Fitting an antibody to an ANTAR domain

How do you grip a surface that mixes charge with grease? The target is an ANTAR domain-containing protein from Rhodococcus pyridinivorans, and the site spans helices and a loop, where arginines, glutamates and glutamines lie among hydrophobic side chains. Covering polar groups costs them their water, so a binder has to offer something in return.

Target: MTESHDPTPDAWALRDRDLIATAKGIVMLRENIDADRAVQRLLELSTQRRITVQELAAEIVASTYNETV

Starting antibody Fv: VH: QVQLVQSGAEVKKPGSSVKVSCKAFGGTLSNLDISWVRQAPGQGLEWMGRIILIRDKTNYAQKFQGRVTLIADKSTNTAYMELSSLRSEDTAVYYCAGLDVEDSDEVFDIWGQGTMVTVSS VL: DIQMTQSPSSLSASVGDRVTITCRASQGINIVVAWYQQKPEKAPKSLIYANNSLFSGVPSRFSGSGSGTDFTLTISSLQPEDFATYYCQQDDGTIATFGGGTKVEIK

Predicted starting complex, target first:
Amino acid sequence: MTESHDPTPDAWALRDRDLIATAKGIVMLRENIDADRAVQRLLELSTQRRITVQELAAEIVASTYNETV
Amino acid sequence: QVQLVQSGAEVKKPGSSVKVSCKAFGGTLSNLDISWVRQAPGQGLEWMGRIILIRDKTNYAQKFQGRVTLIADKSTNTAYMELSSLRSEDTAVYYCAGLDVEDSDEVFDIWGQGTMVTVSS
Amino acid sequence: DIQMTQSPSSLSASVGDRVTITCRASQGINIVVAWYQQKPEKAPKSLIYANNSLFSGVPSRFSGSGSGTDFTLTISSLQPEDFATYYCQQDDGTIATFGGGTKVEIK
Repeated sequence: MTESHDPTPDAWALRDRDLIATAKGIVMLRENIDADRAVQRLLELSTQRRITVQELAAEIVASTYNETV
Repeated sequence: QVQLVQSGAEVKKPGSSVKVSCKAFGGTLSNLDISWVRQAPGQGLEWMGRIILIRDKTNYAQKFQGRVTLIADKSTNTAYMELSSLRSEDTAVYYCAGLDVEDSDEVFDIWGQGTMVTVSS
Repeated sequence: DIQMTQSPSSLSASVGDRVTITCRASQGINIVVAWYQQKPEKAPKSLIYANNSLFSGVPSRFSGSGSGTDFTLTISSLQPEDFATYYCQQDDGTIATFGGGTKVEIK
């Protein structure tokens, strides 16, 4: 990684959306459930773990990335 | 199940501060997030802020930033909301509310009984 | 800040009616909504979290739906104990915002 910088506030929203979409796909595959149920599962888990959906998605993606690297 | 019991009603003068307590019974405060919500007479609900003890995070609504402080005392199992520089428009019922997810897959919502704070000269 | 516009502000209905209350967020992606019930001089009671998940002990006649910026609370068959004011709330994990409320009155 040759450079890193904070995106603008609008870009932060887009990055979070991409992370949530990726986490949805991961949950669909891991739990063998459809997209609607996976979204609901993410929302339930974020409440149960007391973190935002964005934070939960980042954690799911990070743990999956470590497994594939 | 967990219960939240709030301190009694208070009458305050403008410019003073109030500190409302919210004590947890039947569970440990540190396993809850505690939100504070107020309701002026005849008005709707207004969210003030939230303290999430397990995450060591506190968030405040913009309107109250700088005037409200949320505190938890784990040794007494009690959360507090302190509102400073009181004005007459701060007259309201103040509620604490918690989310309990530690006991199985079920999610329970817990509300305190409310604390009336009256600000008048 | 996200604003929550709740409609209608009040409605009249009979026992057994299907009641629908809507809430619209001013903006946002992946909005998360909760629904609350409040009777006069009582603390609110949480009904729904995470858009459509029921809190424990909430009757199944209550349901939530919606996505994007438009969300709905439905009471499939109104019961006498359901005459109350209902609030939606958006919670983005940092700041929460209540809608203005909908008073459901007996016709």

All structures and binding changes here come from computation, not measurement. Numbering is sequential along each chain. Antibody residues are marked heavy or light, and the rest belong to the target. Each variant is built on the reference, the leading design at that point.

1. Heavy p.Asp33Asn + light p.Asn51Tyr alters residues that graze Arg50 and Leu43, respectively. So edited, the antibody is predicted to bind much less strongly, and no reliable pose emerges. Lost charge or added bulk could be responsible.

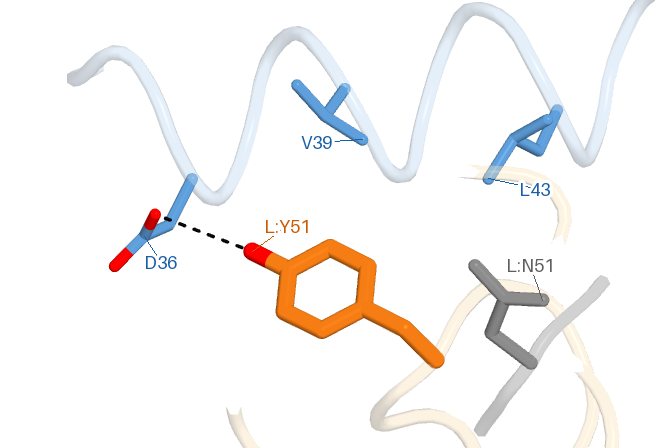
Light p.Asn51Tyr near Asp36, Val39 and Leu43, with the old side chain gray, the new one orange and target residues blue. The close-ups each come from a single predicted structure, whose polar contacts are dashed; a bond that most other predictions lack is treated as absent in the text.

2. Next comes heavy p.Lys57Arg + heavy p.Asp100Glu + light p.Val32Ala + light p.Ser53Asn. Heavy Lys57 forms a salt bridge with Glu55, heavy Asp100 brushes Arg50, light Val32 brushes Leu43, and light Ser53 hydrogen-bonds to Gln40 and Glu44. Predicted affinity turns out higher, making this the reference. The salt bridge and glancing contacts persist, while light Asn53 simply rests against Glu44. Light Asn51 replaces light Asn52 as a hydrogen-bond partner for Gln40, and heavy Asp105 reaches Gln48. No single mutation can be credited from this comparison.

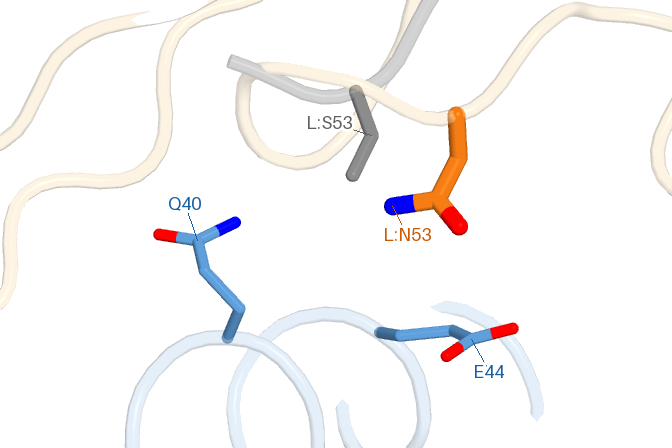
Light p.Ser53Asn beside Gln40 and Glu44.

3. Light p.Asn51His replaces the CDR-L2 amide now hydrogen-bonded to Gln40. If we introduce it, we see looser predicted binding, with no dependable pose. A ring probably cannot reproduce the smaller amide's geometry.

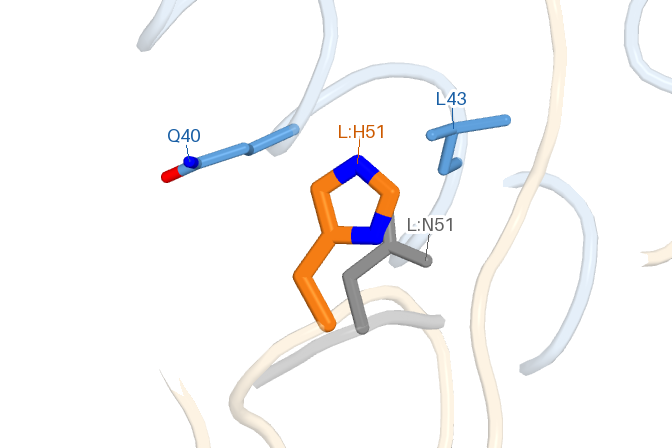
Light p.Asn51His with Gln40 and Leu43.

4. Heavy p.Asp33Ile changes a CDR-H1 residue that, in this reference, forms a salt bridge with Arg50. It shifts predicted binding unfavorably. Isoleucine still touches Arg50 but cannot pair with its charge, the likely cost. Heavy Arg55 also trades its hydrogen bond to the Arg49 backbone for a salt bridge with Glu59.

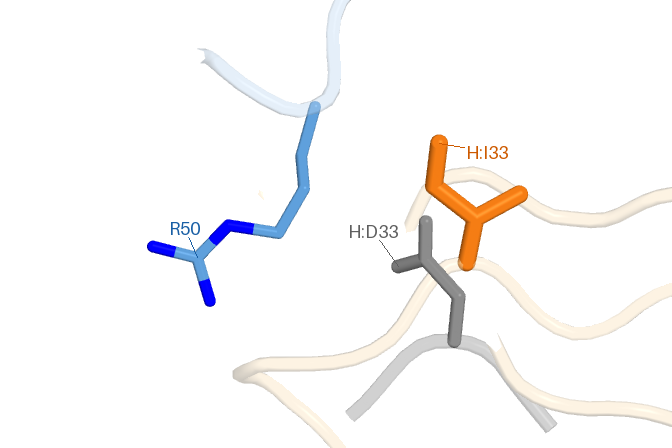
Heavy p.Asp33Ile next to Arg50.

5. Heavy p.Arg55Tyr + light p.Tyr49Leu involves both chains. Heavy Arg55 hydrogen-bonds to the Arg49 backbone and leans on Ile51, while light Tyr49 lies against Glu44 and Thr47 and hydrogen-bonds to Gln48. The predicted advantage goes to the reference by a wide margin. The variant has no trustworthy pose, and either lost set of contacts might explain it.

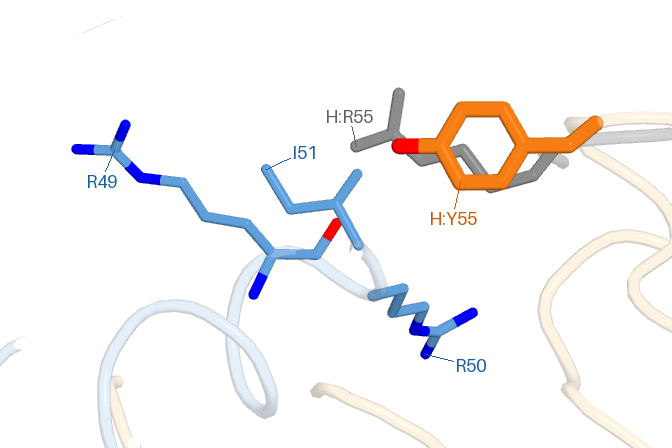
Heavy p.Arg55Tyr overlaid on the earlier design's pose, with Arg49, Arg50 and Ile51.

6. Light p.Ala32Val restores the starting residue where alanine only skims Leu43. The computed effect is strongly unfavorable, without a credible pose. The starting antibody accommodates valine, so the adjusted interface may leave less room for it.

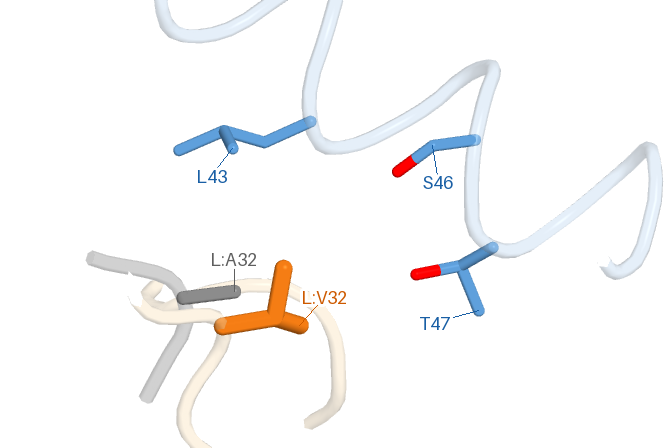
Light p.Ala32Val near Leu43, Ser46 and Thr47.

7. Light p.Tyr49Asn + light p.Ala50His swaps the tyrosine over Glu44, Thr47 and Gln48, plus an alanine that touches Leu43 and hydrogen-bonds to Gln40 through its backbone. This antibody is expected to bind far less strongly, and its placement is uncertain. Shrinking one residue while enlarging its neighbor may spoil the fit to the helix.

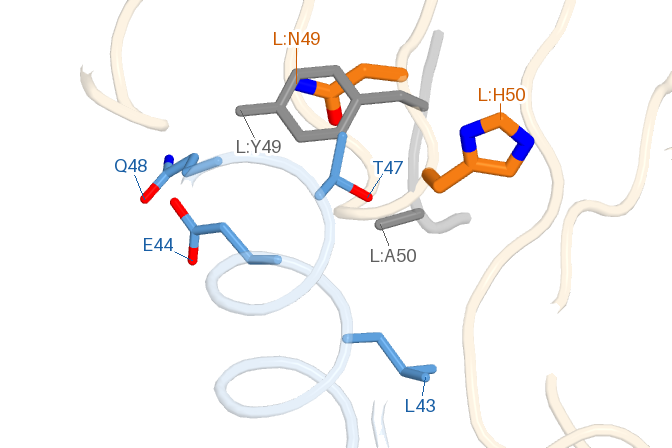
Light p.Tyr49Asn + light p.Ala50His overlaid on the earlier pose, with Leu43, Glu44, Thr47 and Gln48.

8. Heavy p.Leu32Glu + light p.Ala50Gly + light p.Asn51Val + light p.Asn53Leu changes a leucine at the fringe of Arg50 and the CDR-L2 residues meeting Gln40, Leu43 and Glu44. Modelled affinity turns out much lower, with no settled pose. Stripping amides from a loop that faces polar residues is one plausible cause.

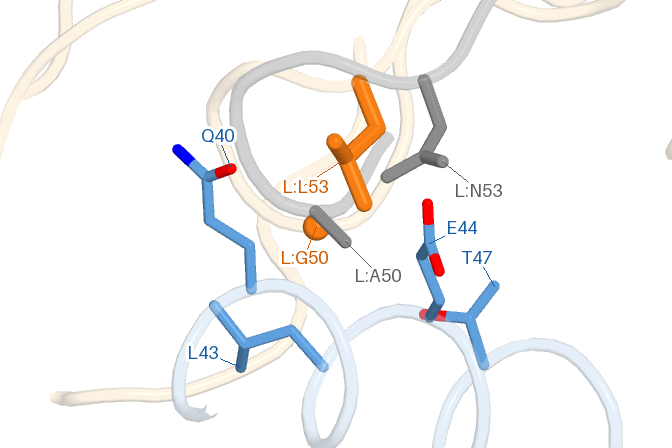
Light p.Ala50Gly + light p.Asn53Leu with Gln40, Leu43, Glu44 and Thr47.

9. Light p.Tyr49Ala, on its own, trims the framework tyrosine that meets Glu44, Thr47 and Gln48. The prediction shows far looser binding and no clear pose. A methyl group presumably cannot cover the helix as the ring does.

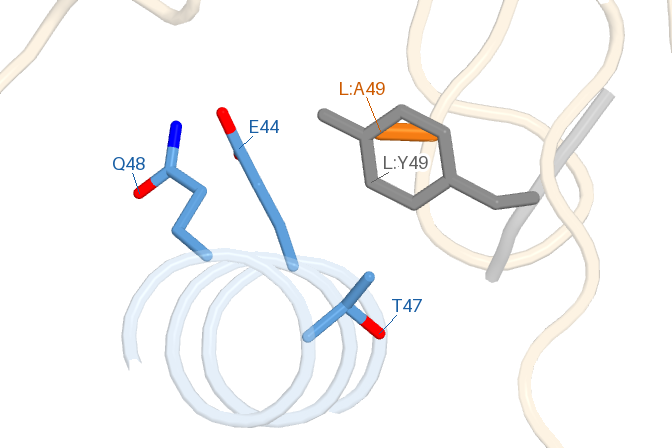
Light p.Tyr49Ala opposite Glu44, Thr47 and Gln48.

10. Heavy p.Phe108Val + light p.Ile29Asp changes residues with no lasting target contact in the reference. The pair shifts predicted binding favorably and is carried forward. Neither new residue engages the target, although light Ala32 settles against Leu43. The contacts do little to explain the gain.

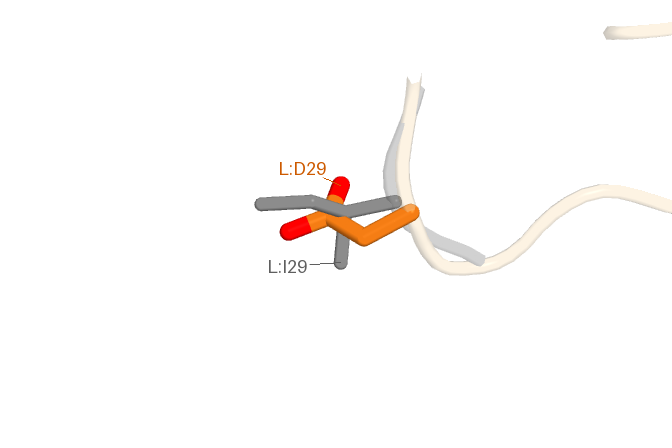
Light p.Ile29Asp, with no target residue close enough to draw.

11. Now consider heavy p.Ile54Met + heavy p.Arg55Ile + light p.Asn30Thr + light p.Ala50Gln. Heavy Ile54 touches Arg50, heavy Arg55 holds the Arg49 backbone and Ile51, light Asn30 skirts Ile20, Val39 and Leu43, and light Ala50 meets Leu43. The reference has a large computed advantage, and the variant finds no reliable pose. Losing the arginine's hydrogen bond or crowding Leu43 could each contribute.

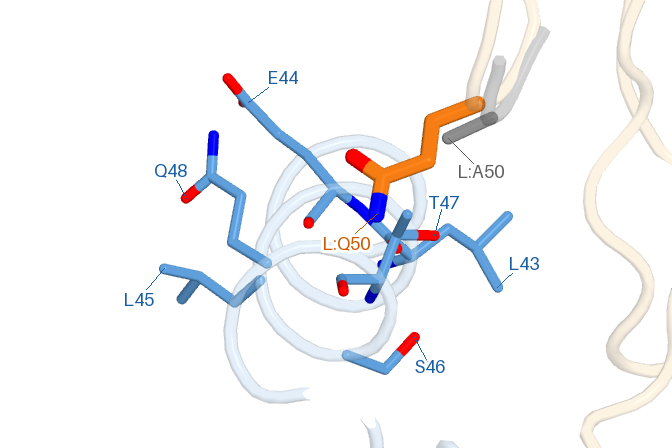
Light p.Ala50Gln overlaid on the earlier pose, along the target stretch from Leu43 to Gln48.

12. Heavy p.Asn31Tyr + heavy p.Arg57His replaces an asparagine whose backbone hydrogen-bonds to Arg50 and the arginine paired with Glu55. The predicted effect is very unfavorable, leaving the pose unresolved. Histidine, shorter and mostly neutral, is probably a poor partner for Glu55, though the tyrosine may matter too.

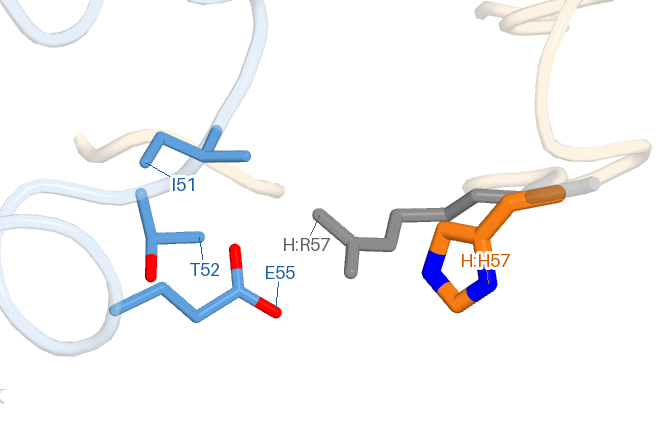
Heavy p.Arg57His overlaid on the earlier pose, with Ile51, Thr52 and Glu55.

13. Heavy p.Leu99Met changes a CDR-H3 residue in light contact with Arg50. With it, the antibody is predicted to bind more strongly, and this becomes the reference. Methionine brushes both Thr47 and Arg50, and heavy Arg55 closes against Arg50, while light Ala32 eases off Leu43. The flexible, unbranched chain may let its neighbors fit better.

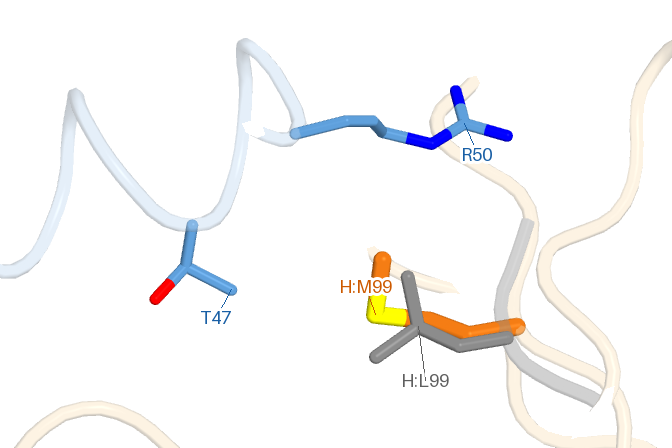
Heavy p.Leu99Met beside Thr47 and Arg50.

14. Heavy p.Asp109Glu + light p.Gly93Leu alters an aspartate with no stable target contact and a CDR-L3 glycine just reaching Thr52. Computed affinity turns out higher, and both mutations are kept. Light Leu93 nestles against Arg50, Ile51 and Thr52, while heavy Glu109 remains out of steady contact. Filling that space is an appealing explanation, but the leucine is not tested alone.

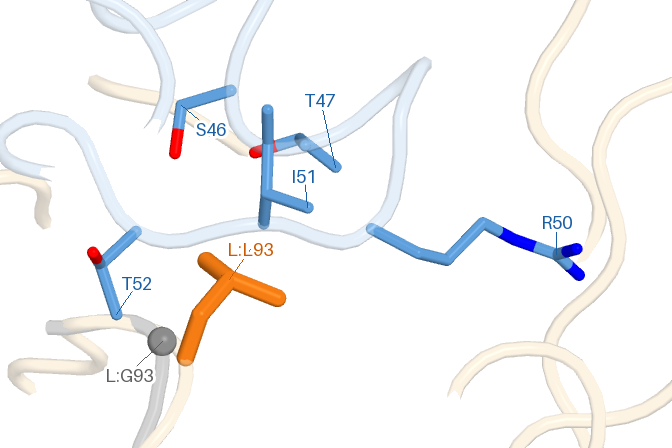
Light p.Gly93Leu among Ser46, Thr47, Arg50, Ile51 and Thr52.

15. Light p.Tyr49Leu puts a branched side chain in place of the ring now resting on Thr47. Introducing it gives much looser predicted binding. Leucine scarcely reaches Thr47 and the pose moves, costing heavy Arg55 and heavy Met99 their contacts with Arg50 and light Asn51 its packing against Gln40. The ring seems to help position both chains.

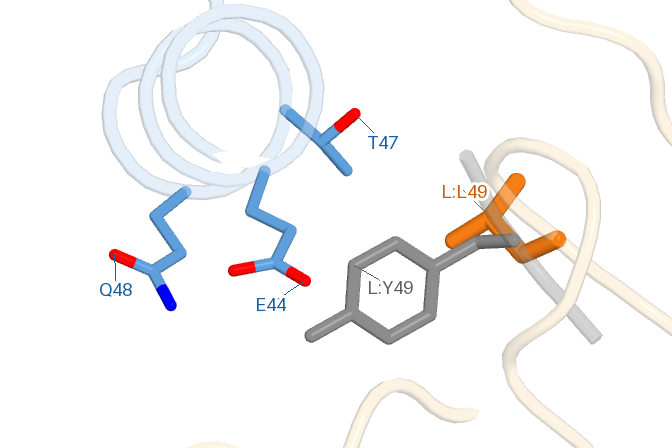
Light p.Tyr49Leu facing Glu44, Thr47 and Gln48.

16. Heavy p.Asp33Thr + heavy p.Arg55Ser + light p.Asn30Ser + light p.Asn52His replaces the heavy-chain partners of Arg50's charge and Arg49's backbone, along with light-chain asparagines bordering Ile20, Val39, Leu43 and Gln40. Modelled binding shifts sharply for the worse, and no convincing pose remains. The lost Arg50 salt bridge is a suspect, as in variant 4, but the causes cannot be separated.

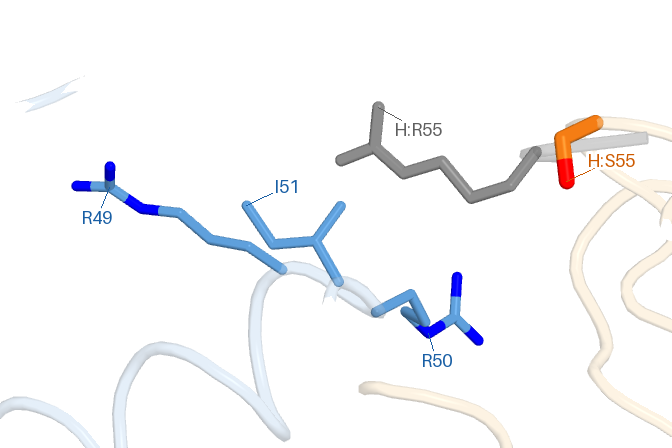
Heavy p.Arg55Ser overlaid on the earlier pose, with Arg49, Arg50 and Ile51.

17. Heavy p.Leu32Tyr + light p.Asn30Tyr puts rings where the leucine grazes Arg50 and the asparagine grazes Ile20, Val39 and Leu43. The prediction is roughly a tie, so the reference stays. Heavy Tyr32 remains peripheral, while light Tyr30 lies against Ile20 and Val39. That extra contact brings no evident net gain.

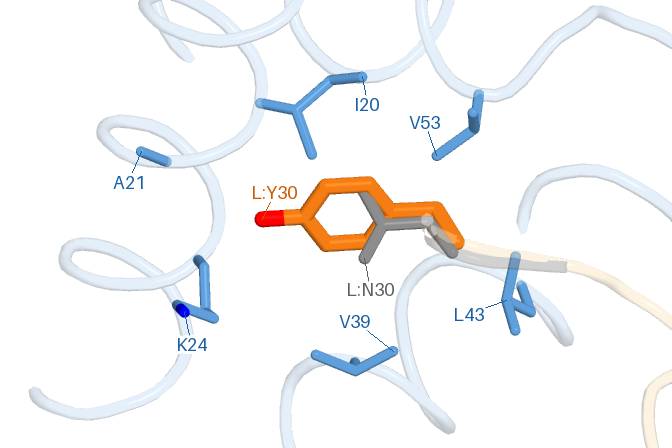
Light p.Asn30Tyr near Ile20, Val39 and Leu43.

18. Light p.Tyr49Gly removes the side chain resting on Thr47 altogether. The computed effect is strongly unfavorable, with no dependable pose. As with alanine and leucine, the missing ring is the likely reason.

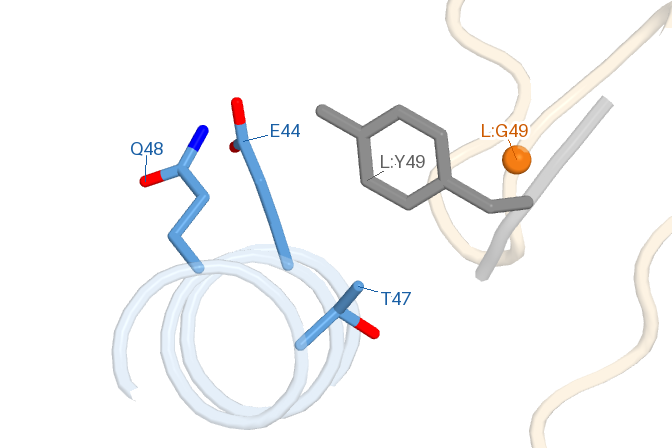
Light p.Tyr49Gly overlaid on the earlier pose, with Glu44, Thr47 and Gln48.

The best design is variant 14, which also carries the mutations of variants 2, 10 and 13. It is predicted to bind far better than the start, with moderate confidence in the modelled interface.

Final design: VH: QVQLVQSGAEVKKPGSSVKVSCKAFGGTLSNLDISWVRQAPGQGLEWMGRIILIRDRTNYAQKFQGRVTLIADKSTNTAYMELSSLRSEDTAVYYCAGMEVEDSDEVVEIWGQGTMVTVSS VL: DIQMTQSPSSLSASVGDRVTITCRASQGDNIAVAWYQQKPEKAPKSLIYANNNLFSGVPSRFSGSGSGTDFTLTISSLQPEDFATYYCQQDDLTIATFGGGTKVEIK

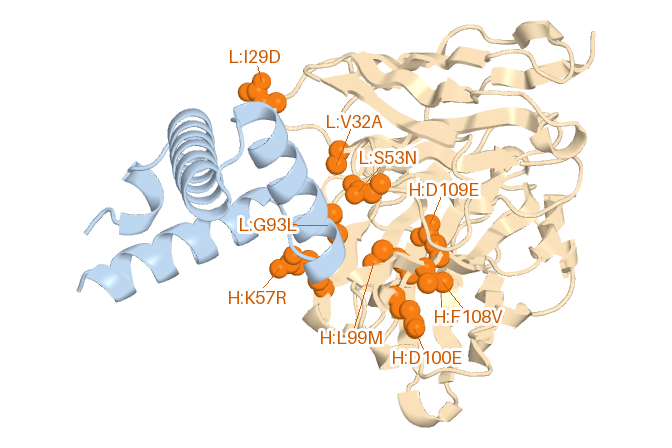
The final complex, with the target pale blue, the binder pale orange and side chains that differ from the start as orange spheres.

What does this target want? The predictions favor surrounding Arg50, with a negative charge at heavy Asp33, backbone hydrogen bonds from heavy Asn31 and heavy Met99, and nonpolar contact from heavy Ile52, Ile54, Met99 and Val101 and light Leu93. Long, positive side chains appear to suit heavy 55 and 57, reaching the Arg49 backbone and Glu55, though neither position is changed alone.

Along the helix, they favor tyrosine at light 49 over Thr47, a compact amide at light 51 for Gln40, and alanine at light 32 near Leu43. Light Ala50 also looks worth keeping small, although that evidence comes only from combined mutations.

The predictions argue against removing the light Tyr49 ring, neutralizing heavy Asp33, or enlarging light Ala32 or Asn51. Adding rings at the edge of the site brings no clear predicted benefit.